# Antibody recognition of a Legionella cupin domain protein

A single lysine stands among the aliphatic, amide and acidic side chains of one surface of a Legionella cupin domain protein. That surface is the target, and the binder is an antibody Fv.

Target sequence: MKISLKHQTTEHSNAPSCKVSEHHLNDPMMDCAIAKISGRYPETRRVVNLQCNELVYVFQGEGKVVVNHMEHKLSAGDAVLIEAGEKYYWEGDMQLFISCRPAWSMEQHQLVD

Starting design: VH: QVQLQESGPGLVKPSETLSLTCTVSGFSVSDDNLHWVRQAPGKGLEWLGVIYNGKGAVYNTPFTSRLTISVDTSKNQFSLKLSSVTAADTAVYYCAREDIDGLIHWGQGTLVTVSS VL: EIVLTQSPDFQSVTPKEKVTITCRASQSVFKDLHWYQQKPDQSPKLLIKHVSELQSGIPSRFSGSGSGTDFTLTINSLEAEDAATYYCQQNLGVYYTFGQGTKLEIK

The two are predicted to dock like this:
């Protein structure tokens, strides 16, 4: 069993529009984070995970994800799996639970056109 | 002002590692998406892979086990290493810079022949 | 893998003719389809980005159209310097592919 309590998270911002609370479970095969989307993330262009599949559950708010040019409206209770190699962006006012498989790393997450 | 130039040996023996370097100017290897593309004599263009912002590399599926793309930020260079080469790896090798979904800047290409 | 199939493989053409080259994708690439020209012994040159966006310095006789899976490069009035091999290329995701190429020769 591996556990991370809410006071053990590390806070950081991928952008002003995307603030992340990262849970440190120290498992190479999966992870856990909370992201708050306020506006568009990234502000311009798109992002891609080169290695990770990103499982997302919207637990508060509403907005959209645009994956490979396809717009998908989302609201609380919705889930989406973004596969490695897919180019995407978020837009809206949402709080997201995010789990990546394998565990997310900075080198594999890239800003793309 | 943007320039890319491939360099490396023109002849490589079978089973050895092909090693090429692309020297760039007018931009930093750590700030752009940089590609390797090859073309066998009389054949079409074949995409080999990309390195994103000097960090994350993606390789075309047939090359996943043999290809490494890396950067040397201090020399403003990025490199290709292709292991276990055969005659099928004989080609002109190009480095290229991507600008908003287009490969707009290309090196002149360098011919690498795989022969005993 | 997204396969791009060009047609024809080869075409012998007369100057001032209209030339059409097609590119078909094995799945939708939306507008992430680009065209390159390669003259003998030269590096490829980007002609058209995002289906129809003509690049700076490319003559207006070149145009692109299509969407989804079916794309066309058109040379409205062929000139002698247009003798080259033309490639389509897609980058919907992170795995890029080129079409097999279409060689144009002047009669």
């Amino acid at each position: 069993m591996k556990i991370s309590l809410k006071h053990q998270t590390t806070e950081h911002s991928n952008a002003p529009s995307c603030k992340v609370s990262e849970h440190h479970l120290n498992d190479p095969m999966m992870d856990c984070a909370i992201a708050k989307i306020s506006g568009r993330y990234p502000e311009t262009r798109r992002v891609v995970n080169l290695q990770c599949n990103e499982l997302v559950y919207v637990f508060q708010g509403e907005g959209k994800v645009v994956v490979n040019h396809m717009e998908h409206k989302l609201s609380a209770g919705d889930a989406v799996l973004i596969e490695a190699g897919e180019k995407y962006y978020w837009e809206g006012d949402m709080q997201l639970f995010i789990s990546c498989r394998p565990a997310w790393s900075m080198e594999q997450h890239q800003l793309v056109d | 002002q943007v320039q890319l130039q491939e360099s490396g040996p023109g002849l490589v023996k079978p089973s050895e590692t092909l090693s090429l370097t692309c020297t760039v100017s007018g931009f930093s290897v750590s700030d752009d998406n940089l590609h390797w593309v090859r073309q066998a004599p009389g054949k079409g263009l074949e995409w080999l892979g990309v390195i994103y912002n000097g960090k994350g590399a993606v390789y075309n599926t047939p090359f996943t086990s043999r290809l490494t793309i890396s950067v040397d930020t201090s020399k403003n260079q990025f490199s290709l290493k292709l292991s276990s080469v055969t005659a099928a790896d004989t080609a002109v090798y190009y480095c290229a810079r991507e600008d908003i979904d287009g490969l707009i800047h290309w090196g002149q290409g360098t011919l690498v022949t795989v022969s005993s | 893998e997204i396969v791009l199939t060009q047609s024809p493989d080869f075409q012998s053409v007369t100057p001032k003719e209209k030339v059409t080259i097609t590119c078909r994708a094995s799945q939708s690439v939306f507008k992430d389809l680009h065209w390159y020209q390669q003259k003998p012994d030269q590096s490829p040159k980007l002609l058209i980005k995002h289906v129809s966006e003509l690049q700076s310095g490319i003559p207006s006789r070149f145009s692109g159209s299509g969407s989804g899976t079916d794309f066309t490069l058109t040379i409205n009035s062929l000139e002698a310097e247009d003798a080259a091999t033309y490639y389509c290329q897609q980058n919907l995701g992170v795995y890029y592919t080129f079409g097999q190429g279409t060689k144009l020769e002047i009669k």

All structures and binding changes here are computed from modelled interfaces, and none is measured. Binder residues carry the prefix VH or VL, while unprefixed residues belong to the target. Numbering runs sequentially along each chain and follows no antibody scheme. Each variant is built on, and compared with, the best design so far, called the working design.

## 1. VL L92R

Should the binder carry VL L92R, its predicted affinity falls steeply. The CDR-L3 leucine rests against N68, whereas the arginine variant cannot be placed reliably. A long, charged side chain may fit this contact poorly. Leucine stays.

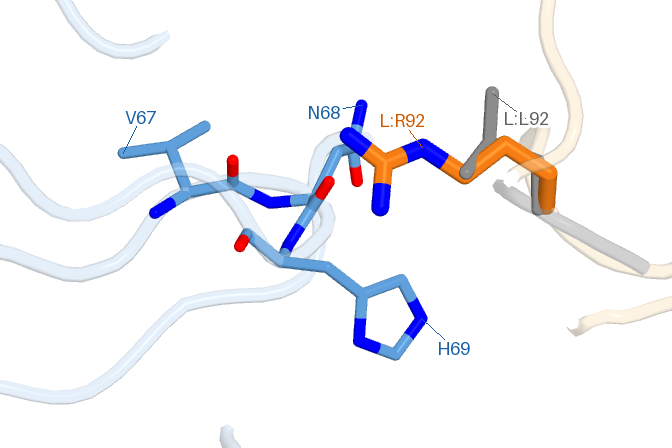
VL L92R overlaid on the working design's pose, with the old side chain gray, the new one orange, and target V67, N68 and H69 blue. These views use one predicted model apiece and draw its polar contacts as dashes; the description keeps to bonds found in a majority of the models.

## 2. VH Y52T and VL G93Y

The computed effect of VH Y52T with VL G93Y is strongly detrimental. In the working design, the CDR-H2 tyrosine covers L50, Q110 and V112, and the CDR-L3 glycine backbone hydrogen-bonds to K87. The variant yields no dependable structure, so lost packing and added bulk cannot be separated. Both mutations are dropped.

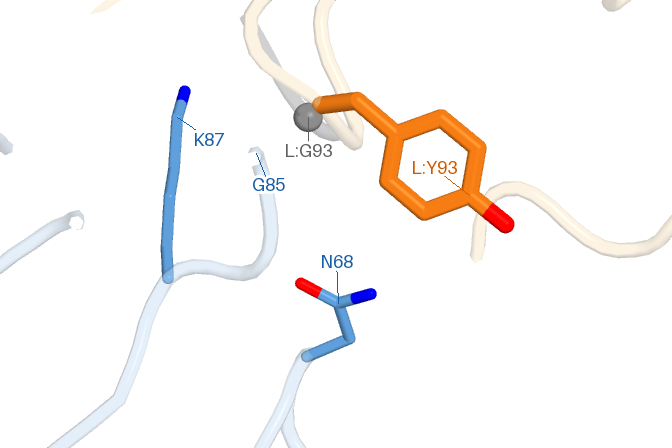
VL G93Y overlaid on the working design's pose near N68, G85 and K87.

## 3. VL G93Q

Modelling indicates that VL G93Q leaves the interface about as strong as before. Glutamine gives up the backbone bond to K87 and only grazes N68, G85, E86 and K87. VL V94 gains a main-chain hydrogen bond with G85, while VH I100 loses its backbone bond to D113. These exchanges may cancel, and the mutation is not kept.

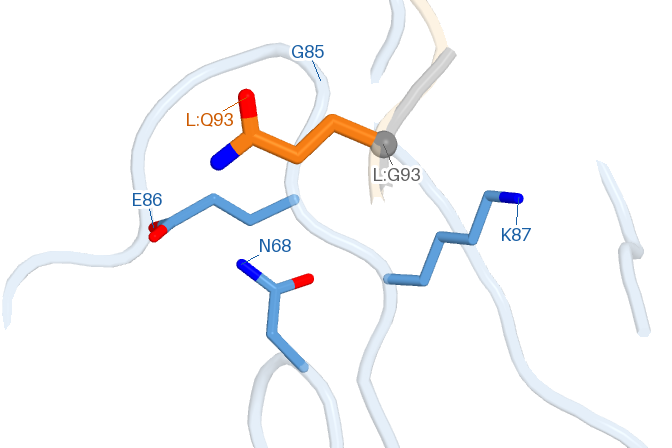
VL G93Q beside N68, G85, E86 and K87.

## 4. VH N53Q

The VH N53Q variant is expected to associate about as readily as the working design. One methylene longer, this CDR-H2 amide moves its hydrogen bond from Q110 to the L111 backbone. VH N33 also bonds there, but VL V94 loses its packing against G85. The trade appears even, and asparagine remains.

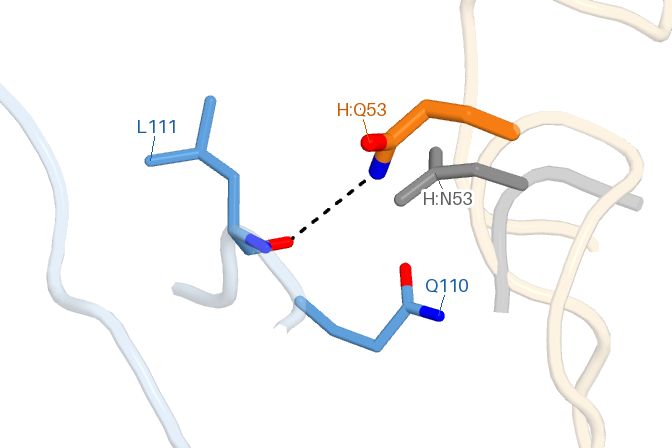
VH N53Q with Q110 and L111.

## 5. VL N91Q

VL N91Q renders the binder less potent in the prediction and is discarded. The CDR-L3 asparagine bonds to K87 through its backbone, so its side chain may help by shaping the loop. The glutamine variant's placement is too uncertain to confirm this.

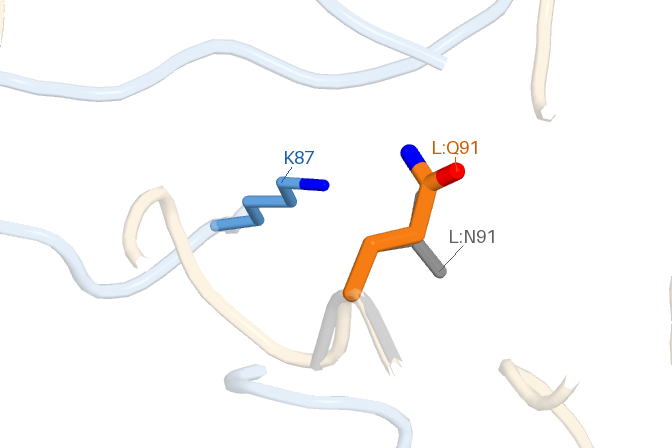
VL N91Q near K87.

## 6. VH Y52L and VL V94T

Introducing VH Y52L with VL V94T sharply lowers predicted binding. The pair removes the aromatic ring over L50, Q110 and V112 and puts a hydroxyl where the CDR-L3 valine meets V48 and G85. Either could disturb nonpolar packing, but no trustworthy complex emerges. Neither is retained.

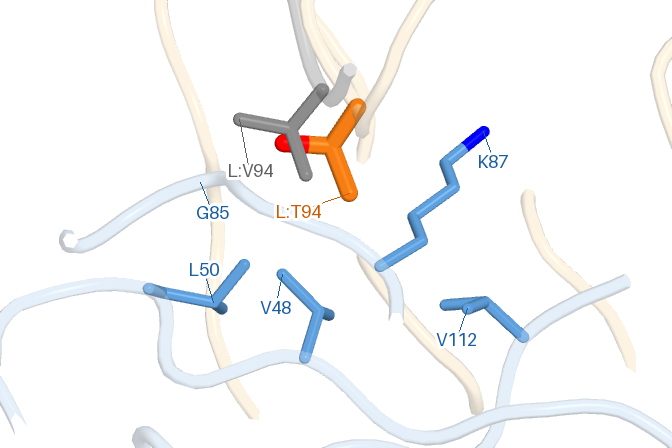
VL V94T overlaid on the working design's pose among V48, L50, G85, K87 and V112.

## 7. VH G56V

Should the binder carry VH G56V, its modelled affinity rises. The CDR-H2 glycine scarcely reaches L50, E107 and Q110, whereas valine nestles against L50, Q51, E107 and Q108. Filling this space apparently outweighs three losses: VH Y52 against V112, VL V94 against V48, and the VH I100 backbone bond to D113. Valine enters the working design.

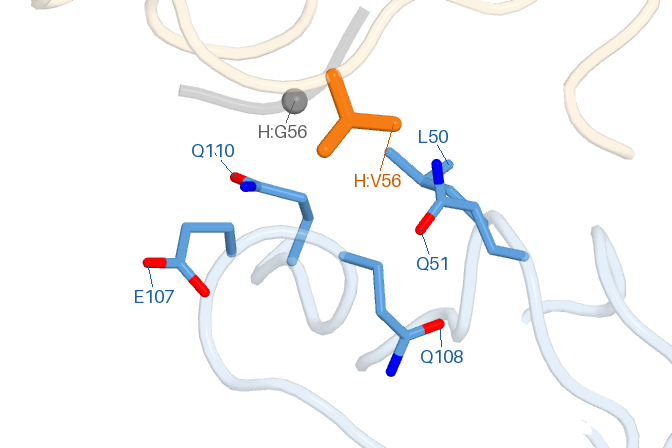
VH G56V among L50, Q51, E107, Q108 and Q110.

## 8. VH D101E and VL G93T

The predicted effect of VH D101E with VL G93T is favorable, and both are carried forward. In CDR-H3, aspartate brushes K87 and D113, while glutamate finds no lasting partner. Threonine loses glycine's bond to K87 and lightly touches N68, G85 and K87. VL V94 regains V48, which may explain the gain, but neither mutation can be credited alone.

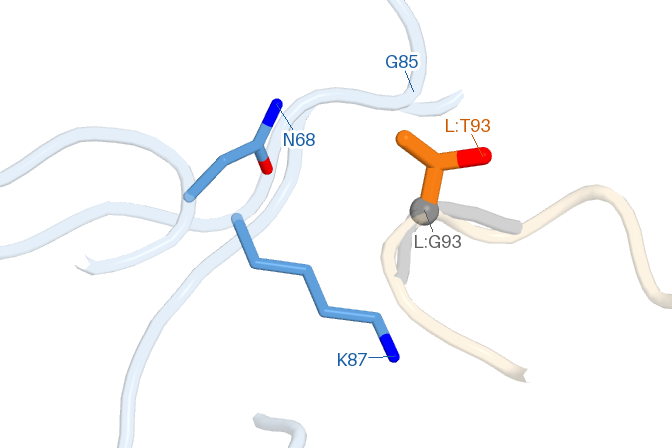
VL G93T beside N68, G85 and K87.

## 9. VL F30T

According to the model, VL F30T weakens the interface. The CDR-L1 phenylalanine spans H69 and M70, while threonine reaches only H69. The broad ring probably covers this edge of the site more fully, and it stays.

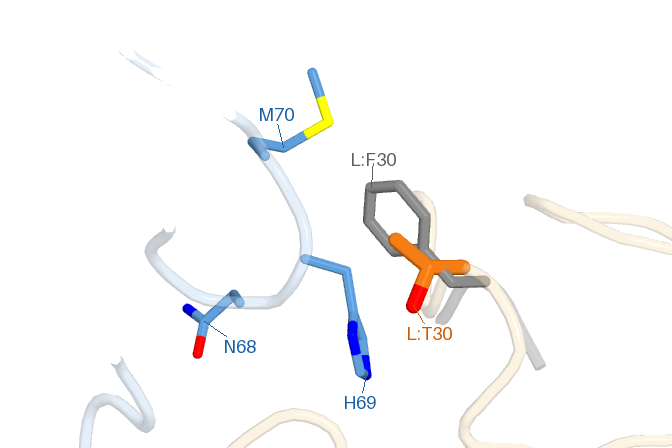
VL F30T with N68, H69 and M70.

## 10. VH V56L

The VH V56L variant is predicted to associate far less readily. Leucine keeps L50, Q51 and Q108 but loses E107. Valine's compact, beta-branched shape may suit the space better, although the contacts hardly explain so large a drop. Valine is retained.

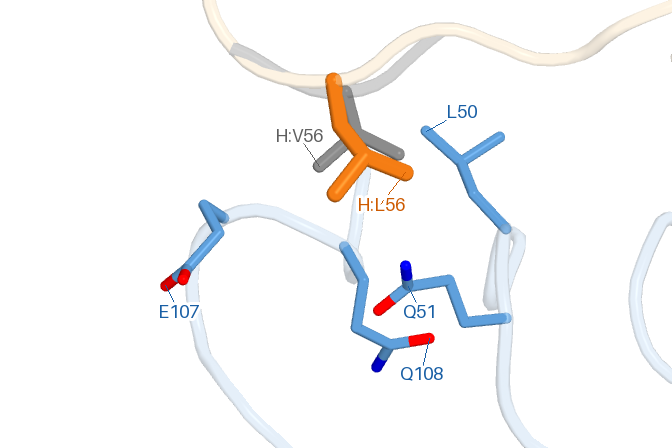
VH V56L among L50, Q51, E107 and Q108.

## 11. VH I100F and VL T93V

Together, VH I100F and VL T93V render the modelled binder less potent. The CDR-H3 phenylalanine presses on D113, which isoleucine only skims, and valine keeps threonine's glancing contacts. VL D32 stops packing against H69. A nonpolar ring beside a carboxylate may be costly, but its effect is not isolated. Both are set aside.

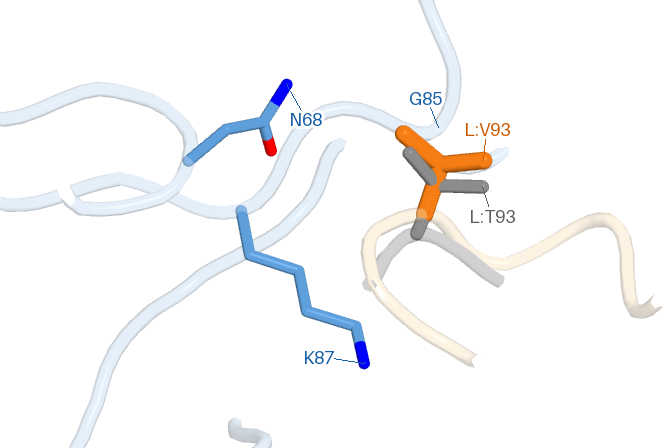
VL T93V near N68, G85 and K87.

## 12. VL V94T

Introducing VL V94T alone lowers computed binding. Threonine preserves the packing against V48 and G85 and the main-chain bond with G85, and it even reaches L50. The likely cost is burying a hydroxyl among aliphatic side chains without a partner to replace water. Valine stays.

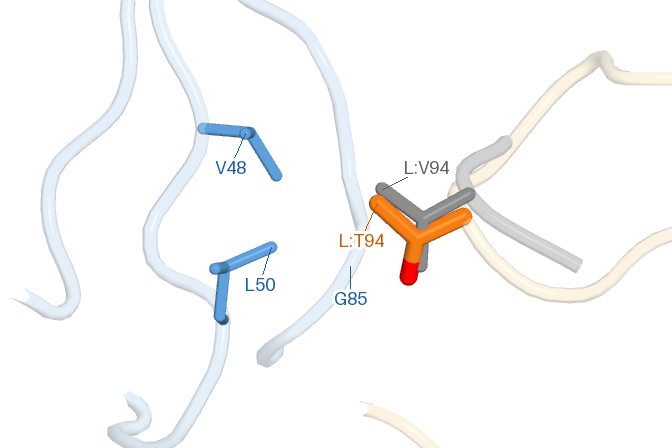
VL V94T with V48, L50 and G85.

## 13. VH I100D and VL L92F

Should the binder carry VH I100D and VL L92F, its expected affinity falls. The new aspartate and VH E101 both lie close to D113, suggesting repulsion between carboxylates. Phenylalanine adds H69 to leucine's N68 contact, but VL V94 loses V48 and its bond with G85. Either mutation could be responsible, and neither is kept.

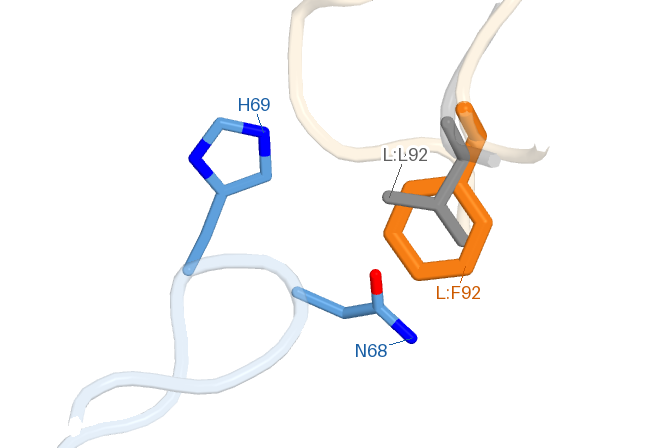
VL L92F beside N68 and H69.

## 14. VH N53K and VH K55V

The modelled effect of VH N53K with VH K55V is roughly neutral. The new lysine replaces a hydrogen bond to Q110 with a faint touch, while valine lies against E107 as the old lysine does. VL D32 loses its packing against H69. The Q110 bond seems dispensable, unless valine compensates. The working design is unchanged.

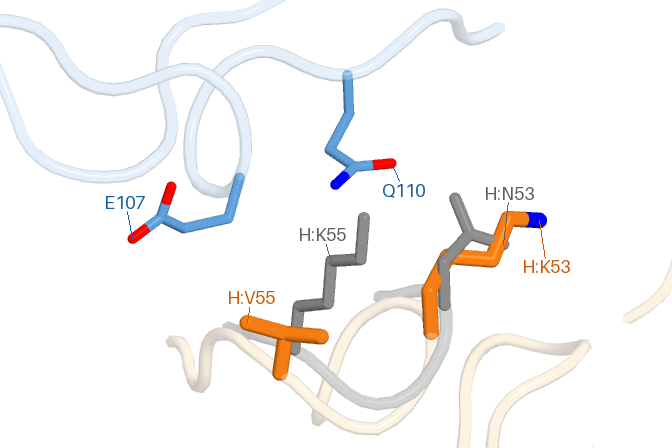
VH N53K and VH K55V with E107 and Q110.

## 15. VH Y52W

The model finds that VH Y52W strengthens the interface. Tyrosine at this stage covers L50 and Q110, and the larger indole extends to V112 as well. Wider nonpolar coverage plausibly outweighs the lost packing of VH K55 against E107 and VL D32 against H69. Tryptophan is adopted.

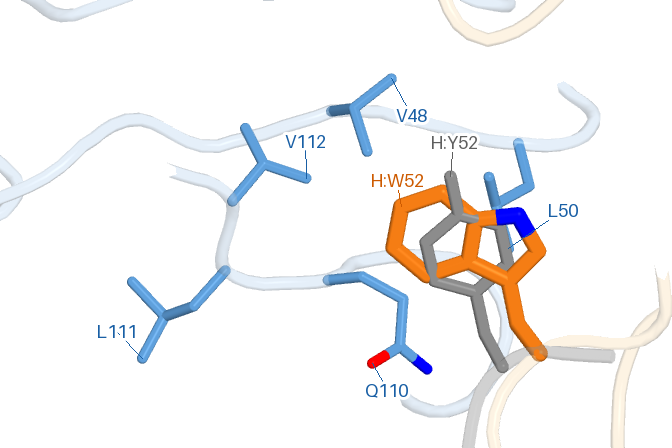
VH Y52W among V48, L50, Q110, L111 and V112.

## 16. VH I100S and VH G102L

The variant with VH I100S and VH G102L is predicted to associate more readily and becomes the working design. Serine, like isoleucine, only grazes D113, and neither glycine nor leucine holds a target contact. Between them, however, VH E101 now forms a salt bridge with K87, lies against V112 and hydrogen-bonds to the D113 backbone. The pair may act by repositioning CDR-H3.

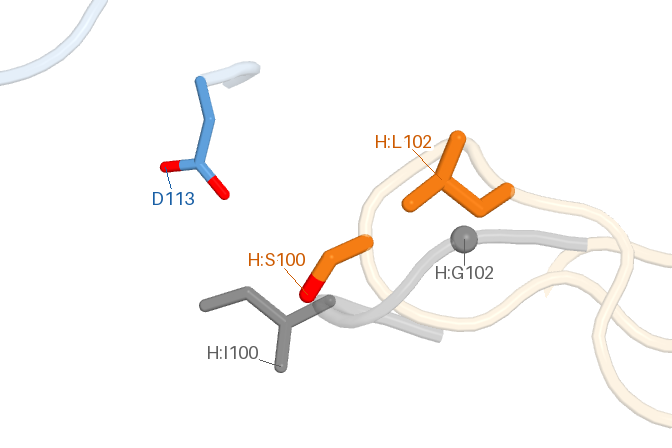
VH I100S and VH G102L shown with D113.

## 17. VH W52N

VH W52N renders the binder less potent in the calculation. Asparagine still meets L50 and Q110 but falls short of V112, while VH K55 regains E107. A small amide presumably cannot shield this patch as an indole does, and tryptophan remains.

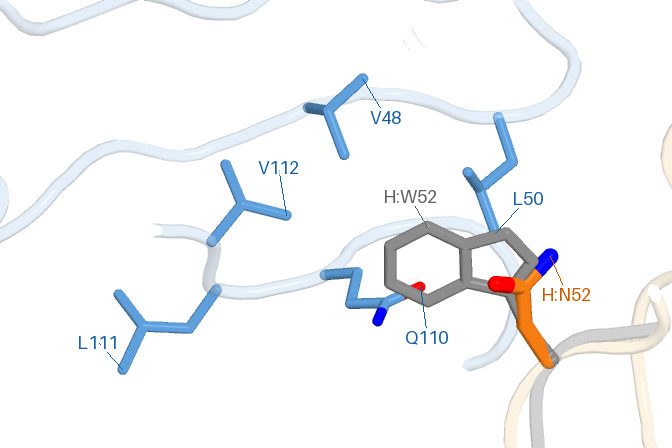
VH W52N among V48, L50, Q110, L111 and V112.

## 18. VH V56Y and VL F30D

Introducing VH V56Y with VL F30D lowers predicted binding. Tyrosine keeps Q51, E107 and Q108 and hydrogen-bonds to S105, but leaves L50. Aspartate takes phenylalanine's place against H69. Lost nonpolar contact at either position could account for the result, and both mutations are dropped.

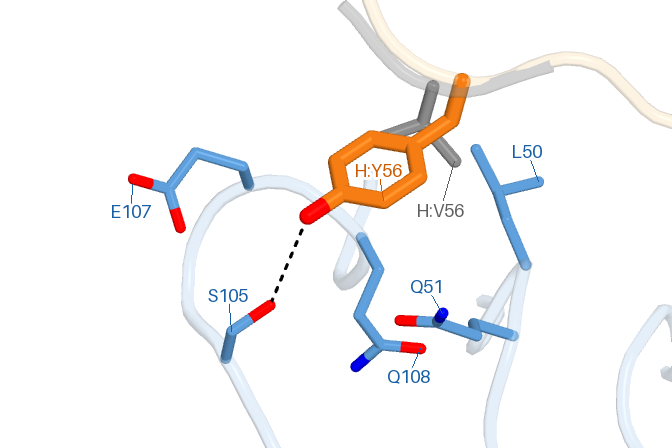
VH V56Y with L50, Q51, S105, E107 and Q108.

## What the target wants from a binder

The best design combines VH Y52W, VH G56V, VH I100S, VH D101E, VH G102L and VL G93T. It is predicted to bind far better than the starting design, through a confidently modelled interface.

Final design: VH: QVQLQESGPGLVKPSETLSLTCTVSGFSVSDDNLHWVRQAPGKGLEWLGVIWNGKVAVYNTPFTSRLTISVDTSKNQFSLKLSSVTAADTAVYYCAREDSELLIHWGQGTLVTVSS VL: EIVLTQSPDFQSVTPKEKVTITCRASQSVFKDLHWYQQKPDQSPKLLIKHVSELQSGIPSRFSGSGSGTDFTLTINSLEAEDAATYYCQQNLTVYYTFGQGTKLEIK

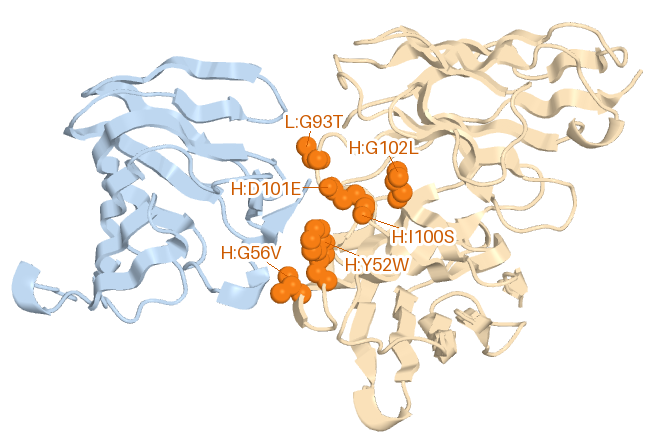
The whole final complex, with the target pale blue, the binder pale orange, and side chains that differ from the start as orange spheres.

The predictions favor close nonpolar packing around V48, L50 and V112, supplied by a broad aromatic ring at VH 52 and valines at VH 56, VH 58 and VL 94. K87 is met by the VL N91 backbone and by glutamate at VH 101, whose salt bridge appears once serine and leucine flank it. Along the edge, VL L92 rests against N68, VL F30 covers H69, and VL D32 hydrogen-bonds to the same histidine. VH 53 and VL 93 accept some polar substitutions.

The predictions disfavor small polar replacements at VH 52, VL 30 and VL 94, leucine at VH 56, arginine at VL 92 and glutamine at VL 91. An aromatic ring or extra negative charge at VH 100, beside D113, also looks unhelpful, although that evidence comes only from paired mutations.